Nanobody substitutions against a halocyanin domain-containing protein

The target is a halocyanin domain-containing protein from Halobacteria, possibly a single domain of it. Its binding site consists mostly of loops rich in acidic residues, with a small contribution from strand residues.

Target sequence: MDPKNVRRRTVLELATVAGISGLLAGCLGDGGYDEEVYEGETLVDDEPEYDGFLSDVDYPGTVDWTGENAGGSESDEDEDEDAAVTVLVGSGDNGMYFGPAAIRIDRGTTVRWEWTGDGGPHDVVDTDGAFESGQTPREGHTFDHTFDETGTYTYICRPHETQGMKGVVDVV

The starting binder is a 115-residue nanobody (VHH): QLQLVESGGGLVQAGGSMRLSCAASRNTGGNSLGWHRQAPGKQRELVAKIFVEMIYYADSVKGRFTISRDNTKNTVYLQMNSLKVEDTAVYYCAAFDKSEKRRYWGQGTQVTVSS

The predicted pose of the binder on its target:
């Protein structure tokens, strides 16, 4: 065996022990996204391409919040009379993420975007204009939208799109 | 109510260029406008869209295709350069009306790229 391969395997074994949960997905890549956002979540099996919309975003996959999975979502932190889930605005180490970046939900679900206060002023702007929040840095600000039509909704934070602050709501 | 009519499709050799136009029957200045395509046996996919100053391209066409619009003519354009055989598809114009929460589609125009 090539000595170079032996050293690589040794490093991988240490990384494997440290990265069994979120470390492999986040910390080894200098963890842009907040791995706690994805902890315990079910990801969609075959990650959709979304026409390459998220190709410049470091995220582990689309969180499946359909059916029974919606009960285990961030929506447990909200008062919920209808199905609701929460996406953080200003997530990750530098506050430049939506957390989660991509979600799959049932038609009729209300998504609440909640500002963390990190990363400066943010907004939530659908790339077709179907929804648009105000721009604010304020921790605890919320913006809600109920998705009544199936489809893939791409959205951005306008000031931070070039830093990869983008999201997808995949409505089934 | 909103009608979209594509034009400019046809047969073109690989490596060539073509410009598609889509005329809207009324003002679309507040709408997202875009082009989708459907190749034989495939699902319809986004090619490009423009909303205000936001412009998006599918990875497969980035650098080769350019979307633009002329609000005075209620027209959106797709300039297609360096065409490949895999660009062969029916191209559909689309507009999303925010107030109606409704997407309108044109009838489509065939683009065929021959080797």
């Amino acid at each position: 065996m090539d000595p170079k391969n032996v050293r690589r395997r040794t490093v991988l074994e240490l990384a494997t022990v440290a990265g069994i949960s979120g470390l492999l997905a986040g910390c080894l890549g200098d963890g842009g996204y907040d791995e706690e956002v994805y902890e315990g979540e079910t990801l969609v099996d075959d990650e959709p391409e979304y026409d390459g919309f998220l190709s410049d975003v470091d995220y582990p996959g689309t969180v499946d919040w359909t059916g029974e999975n919606a009960g285990g979502s961030e929506s447990d932190e909200d008062e919920d009379e209808d199905a609701a889930v929460t996406v953080l605005v200003g997530s990750g180490d530098n506050g430049m993420y939506f957390g989660p970046a991509a979600i799959r939900i049932d038609r009729g679900t209300t998504v609440r975007w909640e500002w963390t206060g990190d990363g400066g002023p943010h907004d939530v702007v659908d790339t077709d204009g179907a929804f648009e929040s105000g721009q604010t840095p304020r921790e605890g600000h919320t913006f809600d939208h109920t998705f009544d039509e199936t489809g893939t909704y791409t959205y951005i934070c306008r000031p931070h799109e070039t830093q990869g602050m983008k999201g997808v709501v995949d409505v089934v | 109510q909103l009608q979209l009519v594509e034009s400019g499709g046809g047969l073109v050799q690989a490596g060539g260029s073509m410009r598609l136009s889509c005329a809207a029957s009324r003002n679309t200045g507040g709408n997202s406008l875009g082009w989708h395509r459907q190749a034989p046996g495939k699902q319809r996919e986004l090619v490009a869209k423009i909303f205000v100053e936001m412009i998006y391209y599918a990875d497969s066409v980035k650098g080769r295709f350019t979307i633009s619009r002329d609000n005075t003519k209620n027209t959106v354009y797709l300039q297609m350069n360096s065409l490949k055989v895999e660009d062969t598809a029916v191209y559909y114009c689309a507009a999303f009306d925010k107030s109606e929460k409704r997407r309108y589609w044109g009838q489509g125009t065939q683009v065929t790229v021959s080797s």

Numbering runs sequentially along each chain and follows no antibody scheme. All structures and binding outcomes here are computed predictions, with no experimental measurements behind them. Each mutant is built from, and compared with, the best design so far, called the parent. Substitutions are always in the binder, whose three recognition loops are CDR1, CDR2 and CDR3.

1. Problem: In CDR2, F51 rests on target T127, D128 and G129, M54 on target I156, and Y56 on target F53, T127 and E161, hydrogen-bonding to the last. In CDR3, K98 touches target G129. Are F51E, M54F, Y56M and K98Q together harmful or helpful to the complex? Solution: Very harmful, the prediction says, and no reliable pose emerges. A glutamate beside target D128 may be repelled, but four simultaneous substitutions leave the cause open.

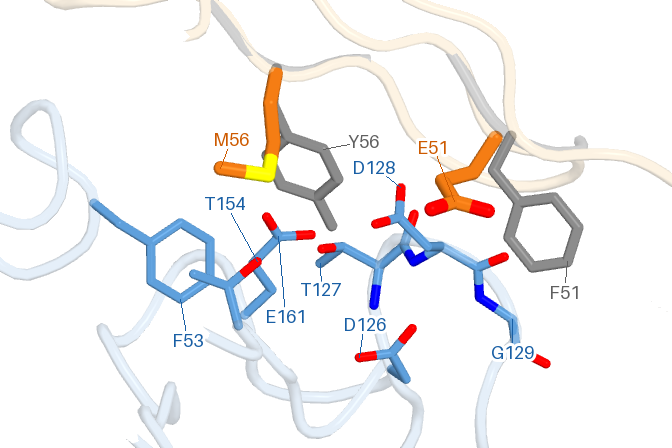
F51E and Y56M laid onto the parent's pose, with old side chains gray, new ones orange, and target residues, including F53, D128 and E161, blue. Each close-up shows one of several predicted models, with close polar atoms joined by dashes; the discussion ignores those that don't recur across predictions.

2. Problem: K49 in CDR2 lies against target T127 and D128, hydrogen-bonding to the first and forming a salt bridge with the second. Is the K49V mutant a stronger or weaker binder than the parent? Solution: It is predicted to be far weaker and cannot be placed with confidence. Valine is short and uncharged, so losing both polar interactions is the likely cause.

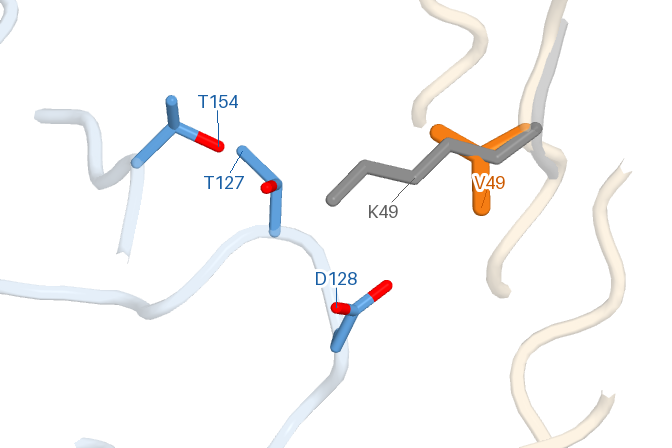
K49V laid onto the parent's pose, near target T127, D128 and T154.

3. Problem: A58 in CDR2 grazes target D51. In CDR3, F96 lies against target D128 and A130, and R103 pairs with the charge of that same aspartate. What happens to binding with A58R, F96Y and R103N? Solution: Predicted binding gets much weaker, with no dependable pose. Asparagine cannot replace arginine's salt bridge, which may matter, although the other substitutions could contribute.

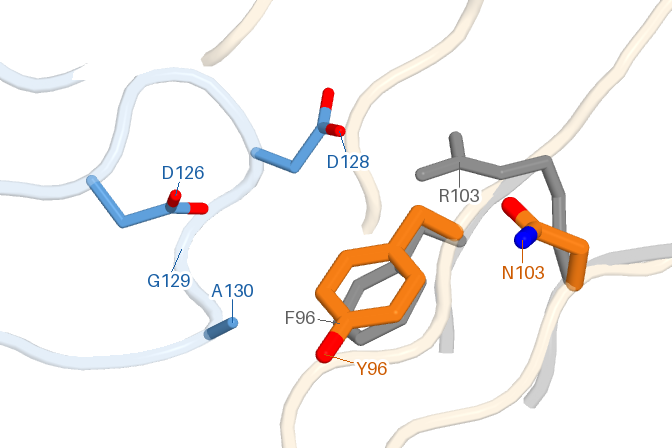
F96Y and R103N laid onto the parent's pose, near target D128 and A130.

4. Problem: V52 in CDR2 has no consistent contact with the target. Does V52E give the target a stronger partner than the parent? Solution: Yes, a stronger partner is predicted. The new glutamate forms a salt bridge with target R158. Adding an acid probably works at this largely acidic site because it reaches a positive side chain. V52E is carried forward.

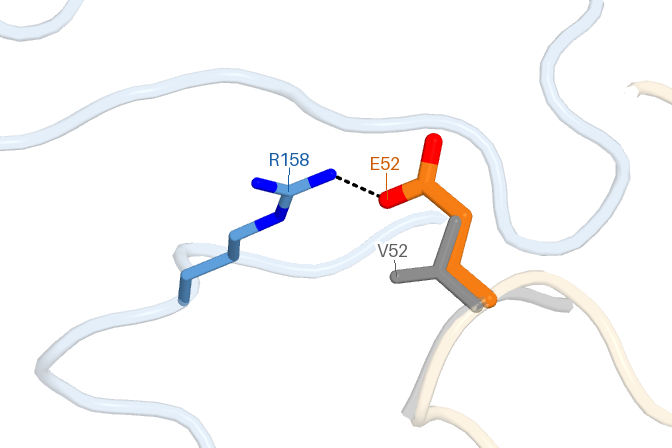
V52E beside target R158.

5. Problem: Binder K49 bonds to target T127 and D128, binder F51 covers target D128 and G129, and binder K98 also touches that glycine. Do K49Y, F51R and K98S make the nanobody a weaker binder? Solution: Yes, a far weaker one by prediction, with its placement uncertain. Losing the lysine's salt bridge may again be costly, and an arginine two positions along does not rescue this combination.

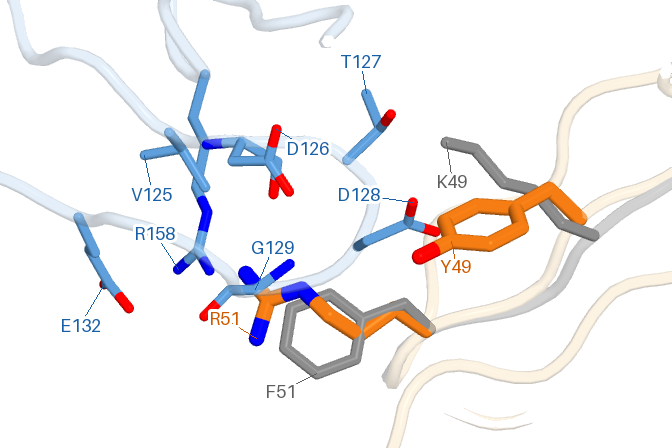
F51R and K49Y laid onto the parent's pose, near target T127, D128 and G129.

6. Problem: In CDR2, F51 contacts target D128 and G129, Y56 contacts target F53, T127 and E161, and A58 brushes target D51. Is the mutant with F51L, Y56V and A58Y worse at binding than the parent? Solution: No, it is predicted to be better. Binder L51 meets target D128, V56 meets target I156, and Y58 meets target G52. In the framework, H36 hydrogen-bonds to target D51, R44 forms a salt bridge with it, and Q43 touches target E49. Binder E45 no longer sits near the like charge of target D51. These gains plausibly outweigh losing the tyrosine's hydrogen bond and some packing by binder K49 and F96. All three substitutions are kept, though none can be credited alone.

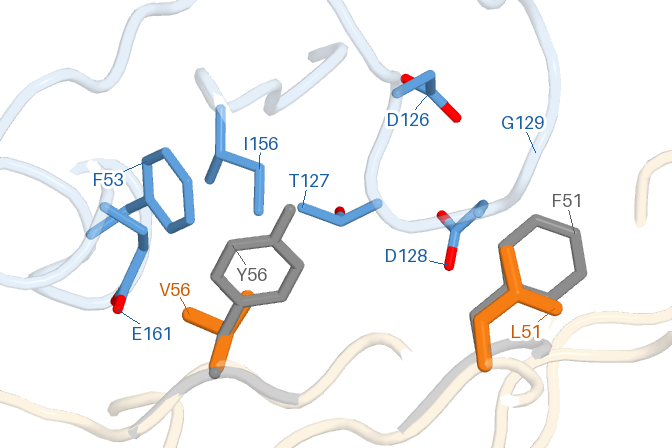
Y56V and F51L, with the old binder laid onto the new pose, near target F53, D128 and I156.

7. Problem: Binder V56 now rests on target I156. Is the reversal V56Y harmful or helpful to the complex? Solution: Decidedly harmful, as modelled. The tyrosine reaches target F53, E161 and K166 and hydrogen-bonds to the last, so the contacts alone do not explain the drop. In this parent, a compact hydrophobic side chain against target I156 may simply fit better.

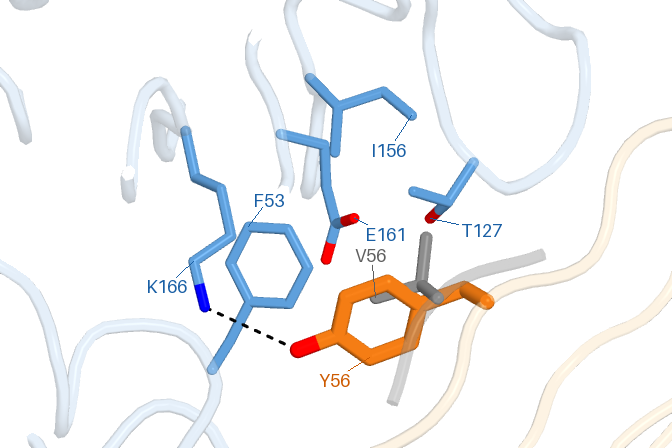
V56Y among target F53, I156, E161 and K166.

8. Problem: S32 in CDR1 hydrogen-bonds to target D128. In CDR2, I55 has no lasting contact, Y57 skims target E161, and Y58 lies on target G52. Do S32L, I55H, Y57A and Y58W give a stronger or weaker binder? Solution: A much weaker one is expected, and no convincing pose is found. Leucine lacks serine's hydrogen-bonding hydroxyl, which is one possible cause among several.

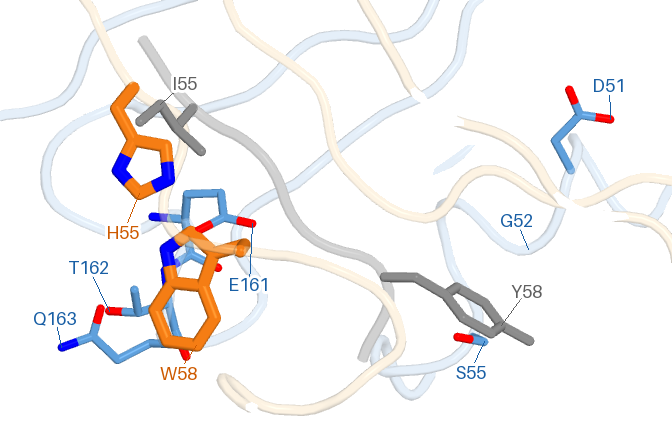
Y58W and I55H laid onto the parent's pose, near target D51, G52 and E161.

9. Problem: N31 in CDR1 makes no regular contact, while binder L51 touches target D128 and binder V56 touches target I156. What happens to binding with N31G, L51F and V56Y? Solution: Very little; predicted binding is roughly unchanged, although the pose shifts. Binder G31 grazes target D128, F51 spans target V125, T127, D128 and G129, and Y56 meets target F53 and T127. The backbones of binder S32 and target D128 hydrogen-bond, binder E52 pairs with target R158, and binder Y58 meets target D51, but the framework contacts of H36, Q43 and R44 disappear. Gains and losses appear to cancel, and the parent stays.

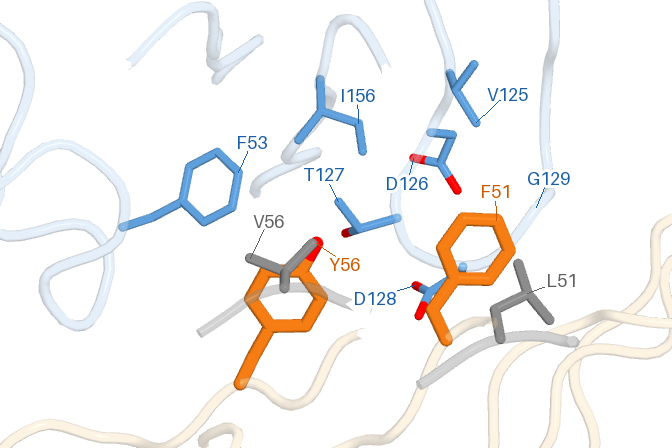
L51F and V56Y among target F53, V125, T127 and D128.

10. Problem: In CDR2, L51 touches target D128, M54 nestles among target V125, T127, I156 and R158, and Y58 covers target G52. E100 in CDR3 has no stable contact. Do L51I, M54L, Y58A and E100D give the target a stronger partner? Solution: No, a far weaker one is predicted, without a trustworthy pose. Branched leucine may fit poorly where flexible methionine lay, but that substitution is not tested alone.

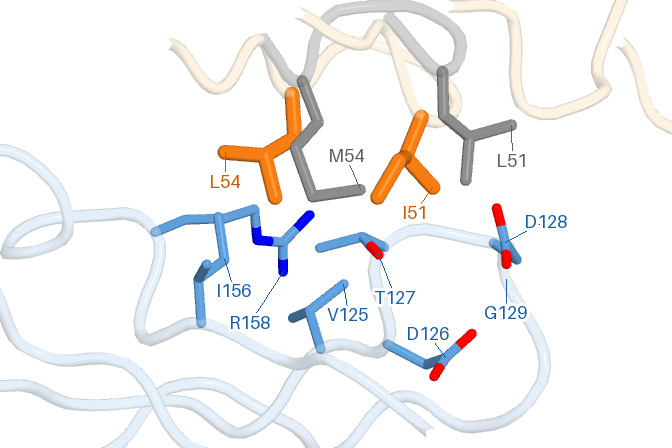
M54L and L51I laid onto the parent's pose, near target V125, D128, I156 and R158.

11. Problem: In CDR2, K49 bonds to target T127 and D128, L51 touches that aspartate, Y57 brushes target E161, and Y58 rests on target G52. Do K49H, L51H, Y57N and Y58S weaken the binder? Solution: Yes, greatly, according to the prediction, which yields no clear pose. Histidine is shorter than lysine and mostly neutral, so a lost salt bridge probably contributes.

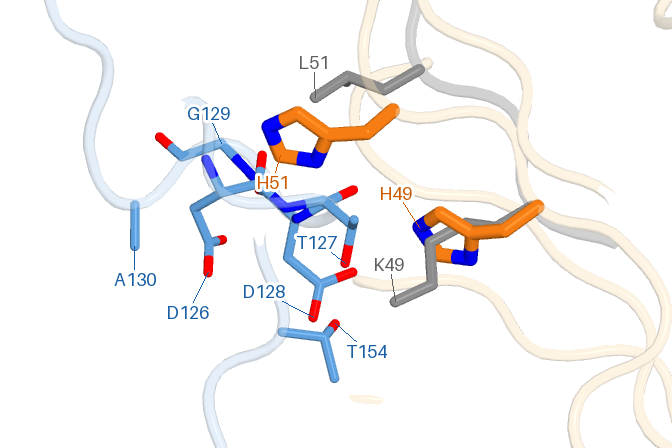
K49H and L51H laid onto the parent's pose, near target T127 and D128.

12. Problem: Binder N31 has no steady partner, while binder L51, Y57 and Y58 touch target D128, E161 (faintly) and G52, respectively. Is the mutant with N31G, L51F, Y57P and Y58A worse at binding than the parent? Solution: No, its predicted binding is better. The pose shifts, and binder F51 spreads across target V125, T127, D128 and G129. Binder G31 only grazes target D128, as P57 and A58 do target D51. Binder S32 gains a backbone hydrogen bond to target D128, and binder E52 pairs with target R158. The framework contacts of H36, Q43 and R44 are lost, and binder E45 again nears target D51. A closer grip around target D128 may outweigh those costs. All four substitutions are carried forward.

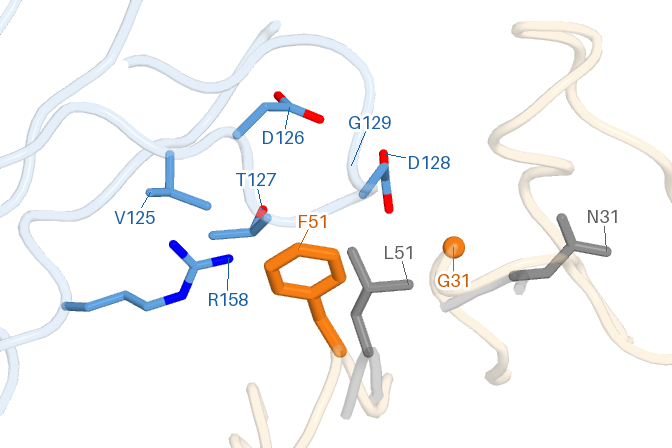
L51F and N31G near target V125, T127, D128 and G129.

13. Problem: Binder S32 holds target D128 through both backbone and side chain. Binder F51 covers target V125 and T127 to G129, and binder F96 covers target D128 to A130. Are S32G, F51I and F96S harmful or helpful? Solution: Strongly harmful in the prediction, with no settled pose. Removing two rings and a hydroxyl probably strips away much of the surface that cradles this target loop.

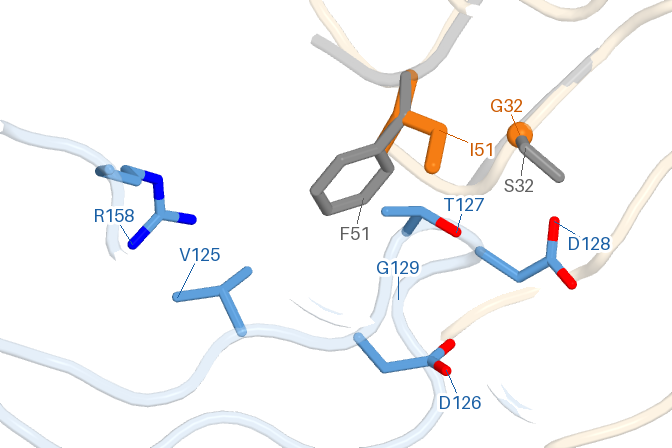
F51I and S32G laid onto the parent's pose, near target V125, T127 and D128.

14. Problem: Binder G31 lightly touches target D128. In CDR3, K98 and R103 form salt bridges with target E132 and D128, respectively. Is the mutant with G31N, K98Y and R103Y stronger or weaker than the parent? Solution: Its computed binding is far weaker, and its placement is unreliable. Neutral tyrosines cannot balance the two target acids, which is a plausible explanation.

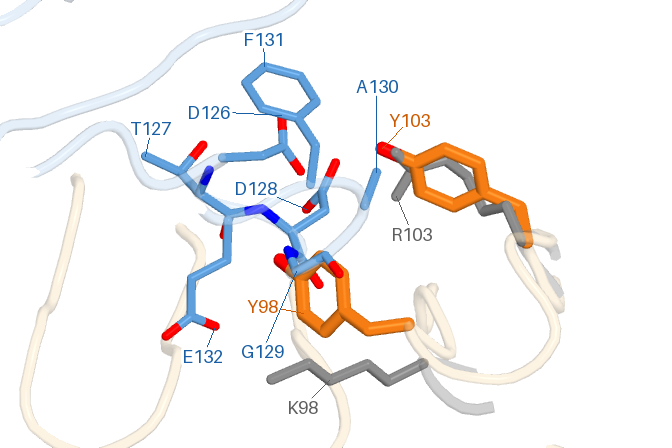
K98Y and R103Y laid onto the parent's pose, near target D128 and E132.

15. Problem: Binder S32, K49 and F96 all engage target D128, while binder P57 skims target D51. What happens to binding with S32G, K49V, P57L and F96R? Solution: It is predicted to get much weaker, with no credible pose. K49V was very damaging alone in an earlier parent and may suffice here. The added arginine does not rescue the mutant, despite the acidic surroundings.

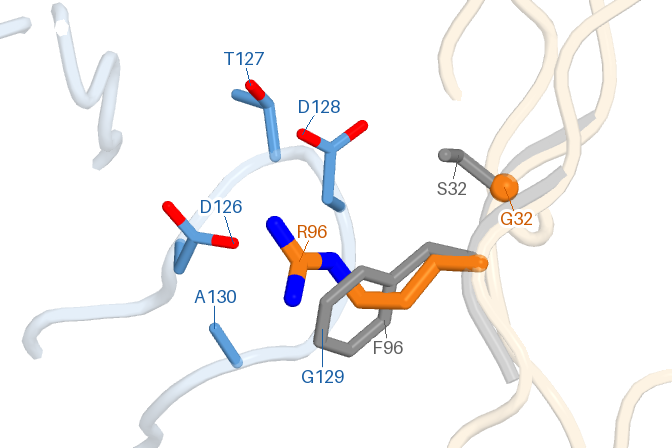
F96R and S32G laid onto the parent's pose, near target D128, G129 and A130.

16. Problem: Binder F51 lies across target V125, T127, D128 and G129. Does F51W give the target a stronger partner? Solution: No, a much weaker one is predicted. Tryptophan keeps these contacts except target T127, which binder V56 now touches. Binder M54 loses target E161, and framework D59 loses both its backbone hydrogen bond to target D51 and its contact with target G52. The larger ring probably nudges neighbouring parts of the interface apart.

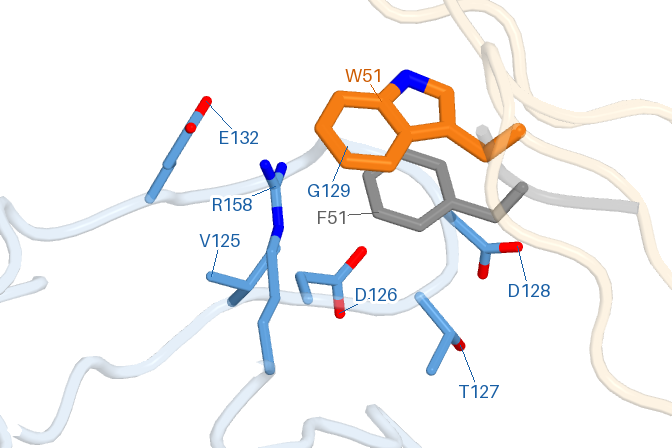
F51W near target V125, T127, D128 and G129.

17. Problem: In CDR2, F51 covers the target loop around D128, V56 rests on target F53, and P57 grazes target D51. S99 in CDR3 has no persistent contact. Do F51I, V56F, P57Y and S99Y make a weaker binder? Solution: Yes, far weaker by prediction, and no pose can be trusted. Lost ring packing at binder position 51 or crowding at 56 could contribute, but the effects cannot be separated.

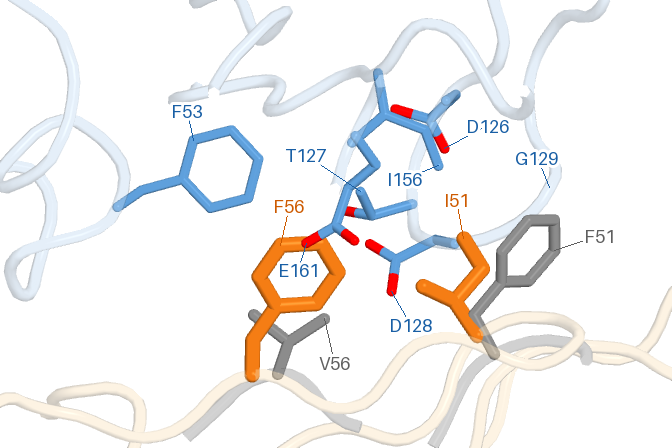
F51I and V56F laid onto the parent's pose, near target F53, T127 and D128.

The best design overall is mutant 12, which is predicted to bind far better than the start and has a confidently modelled interface. It carries N31G, V52E, Y56V and Y57P, with positions 51 and 58 back at their starting residues.

Final sequence: QLQLVESGGGLVQAGGSMRLSCAASRNTGGGSLGWHRQAPGKQRELVAKIFEEMIVPADSVKGRFTISRDNTKNTVYLQMNSLKVEDTAVYYCAAFDKSEKRRYWGQGTQVTVSS

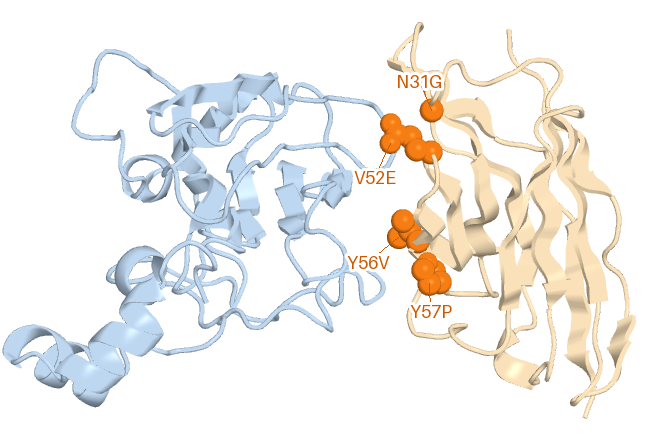
The whole final complex, with the target pale blue, the binder pale orange, and side chains that differ from the start as orange spheres.

The predictions favor a binder that surrounds target D128 from all three CDRs. Binder K49 and R103 supply positive charges, S32 supplies hydrogen bonds, and F51 and F96 lay aromatic rings against the loop. Single substitutions support lysine over valine at 49 and phenylalanine over tryptophan at 51, where leucine also serves in one improved combination. The case for positions 32, 96 and 103 rests on contacts and combined substitutions.

Around that core, the predictions favor matching charges locally, with binder E52 facing target R158 and, less directly tested, binder K98 facing target E132. Flexible M54 and compact V56 in the binder cover target I156 and F53, while framework D59 adds a backbone hydrogen bond to target D51. They argue against removing the positive charges around target D128, enlarging binder position 51 to tryptophan, or assuming that a larger residue helps at binder position 56, where tyrosine is tolerated in one combination and very costly in another.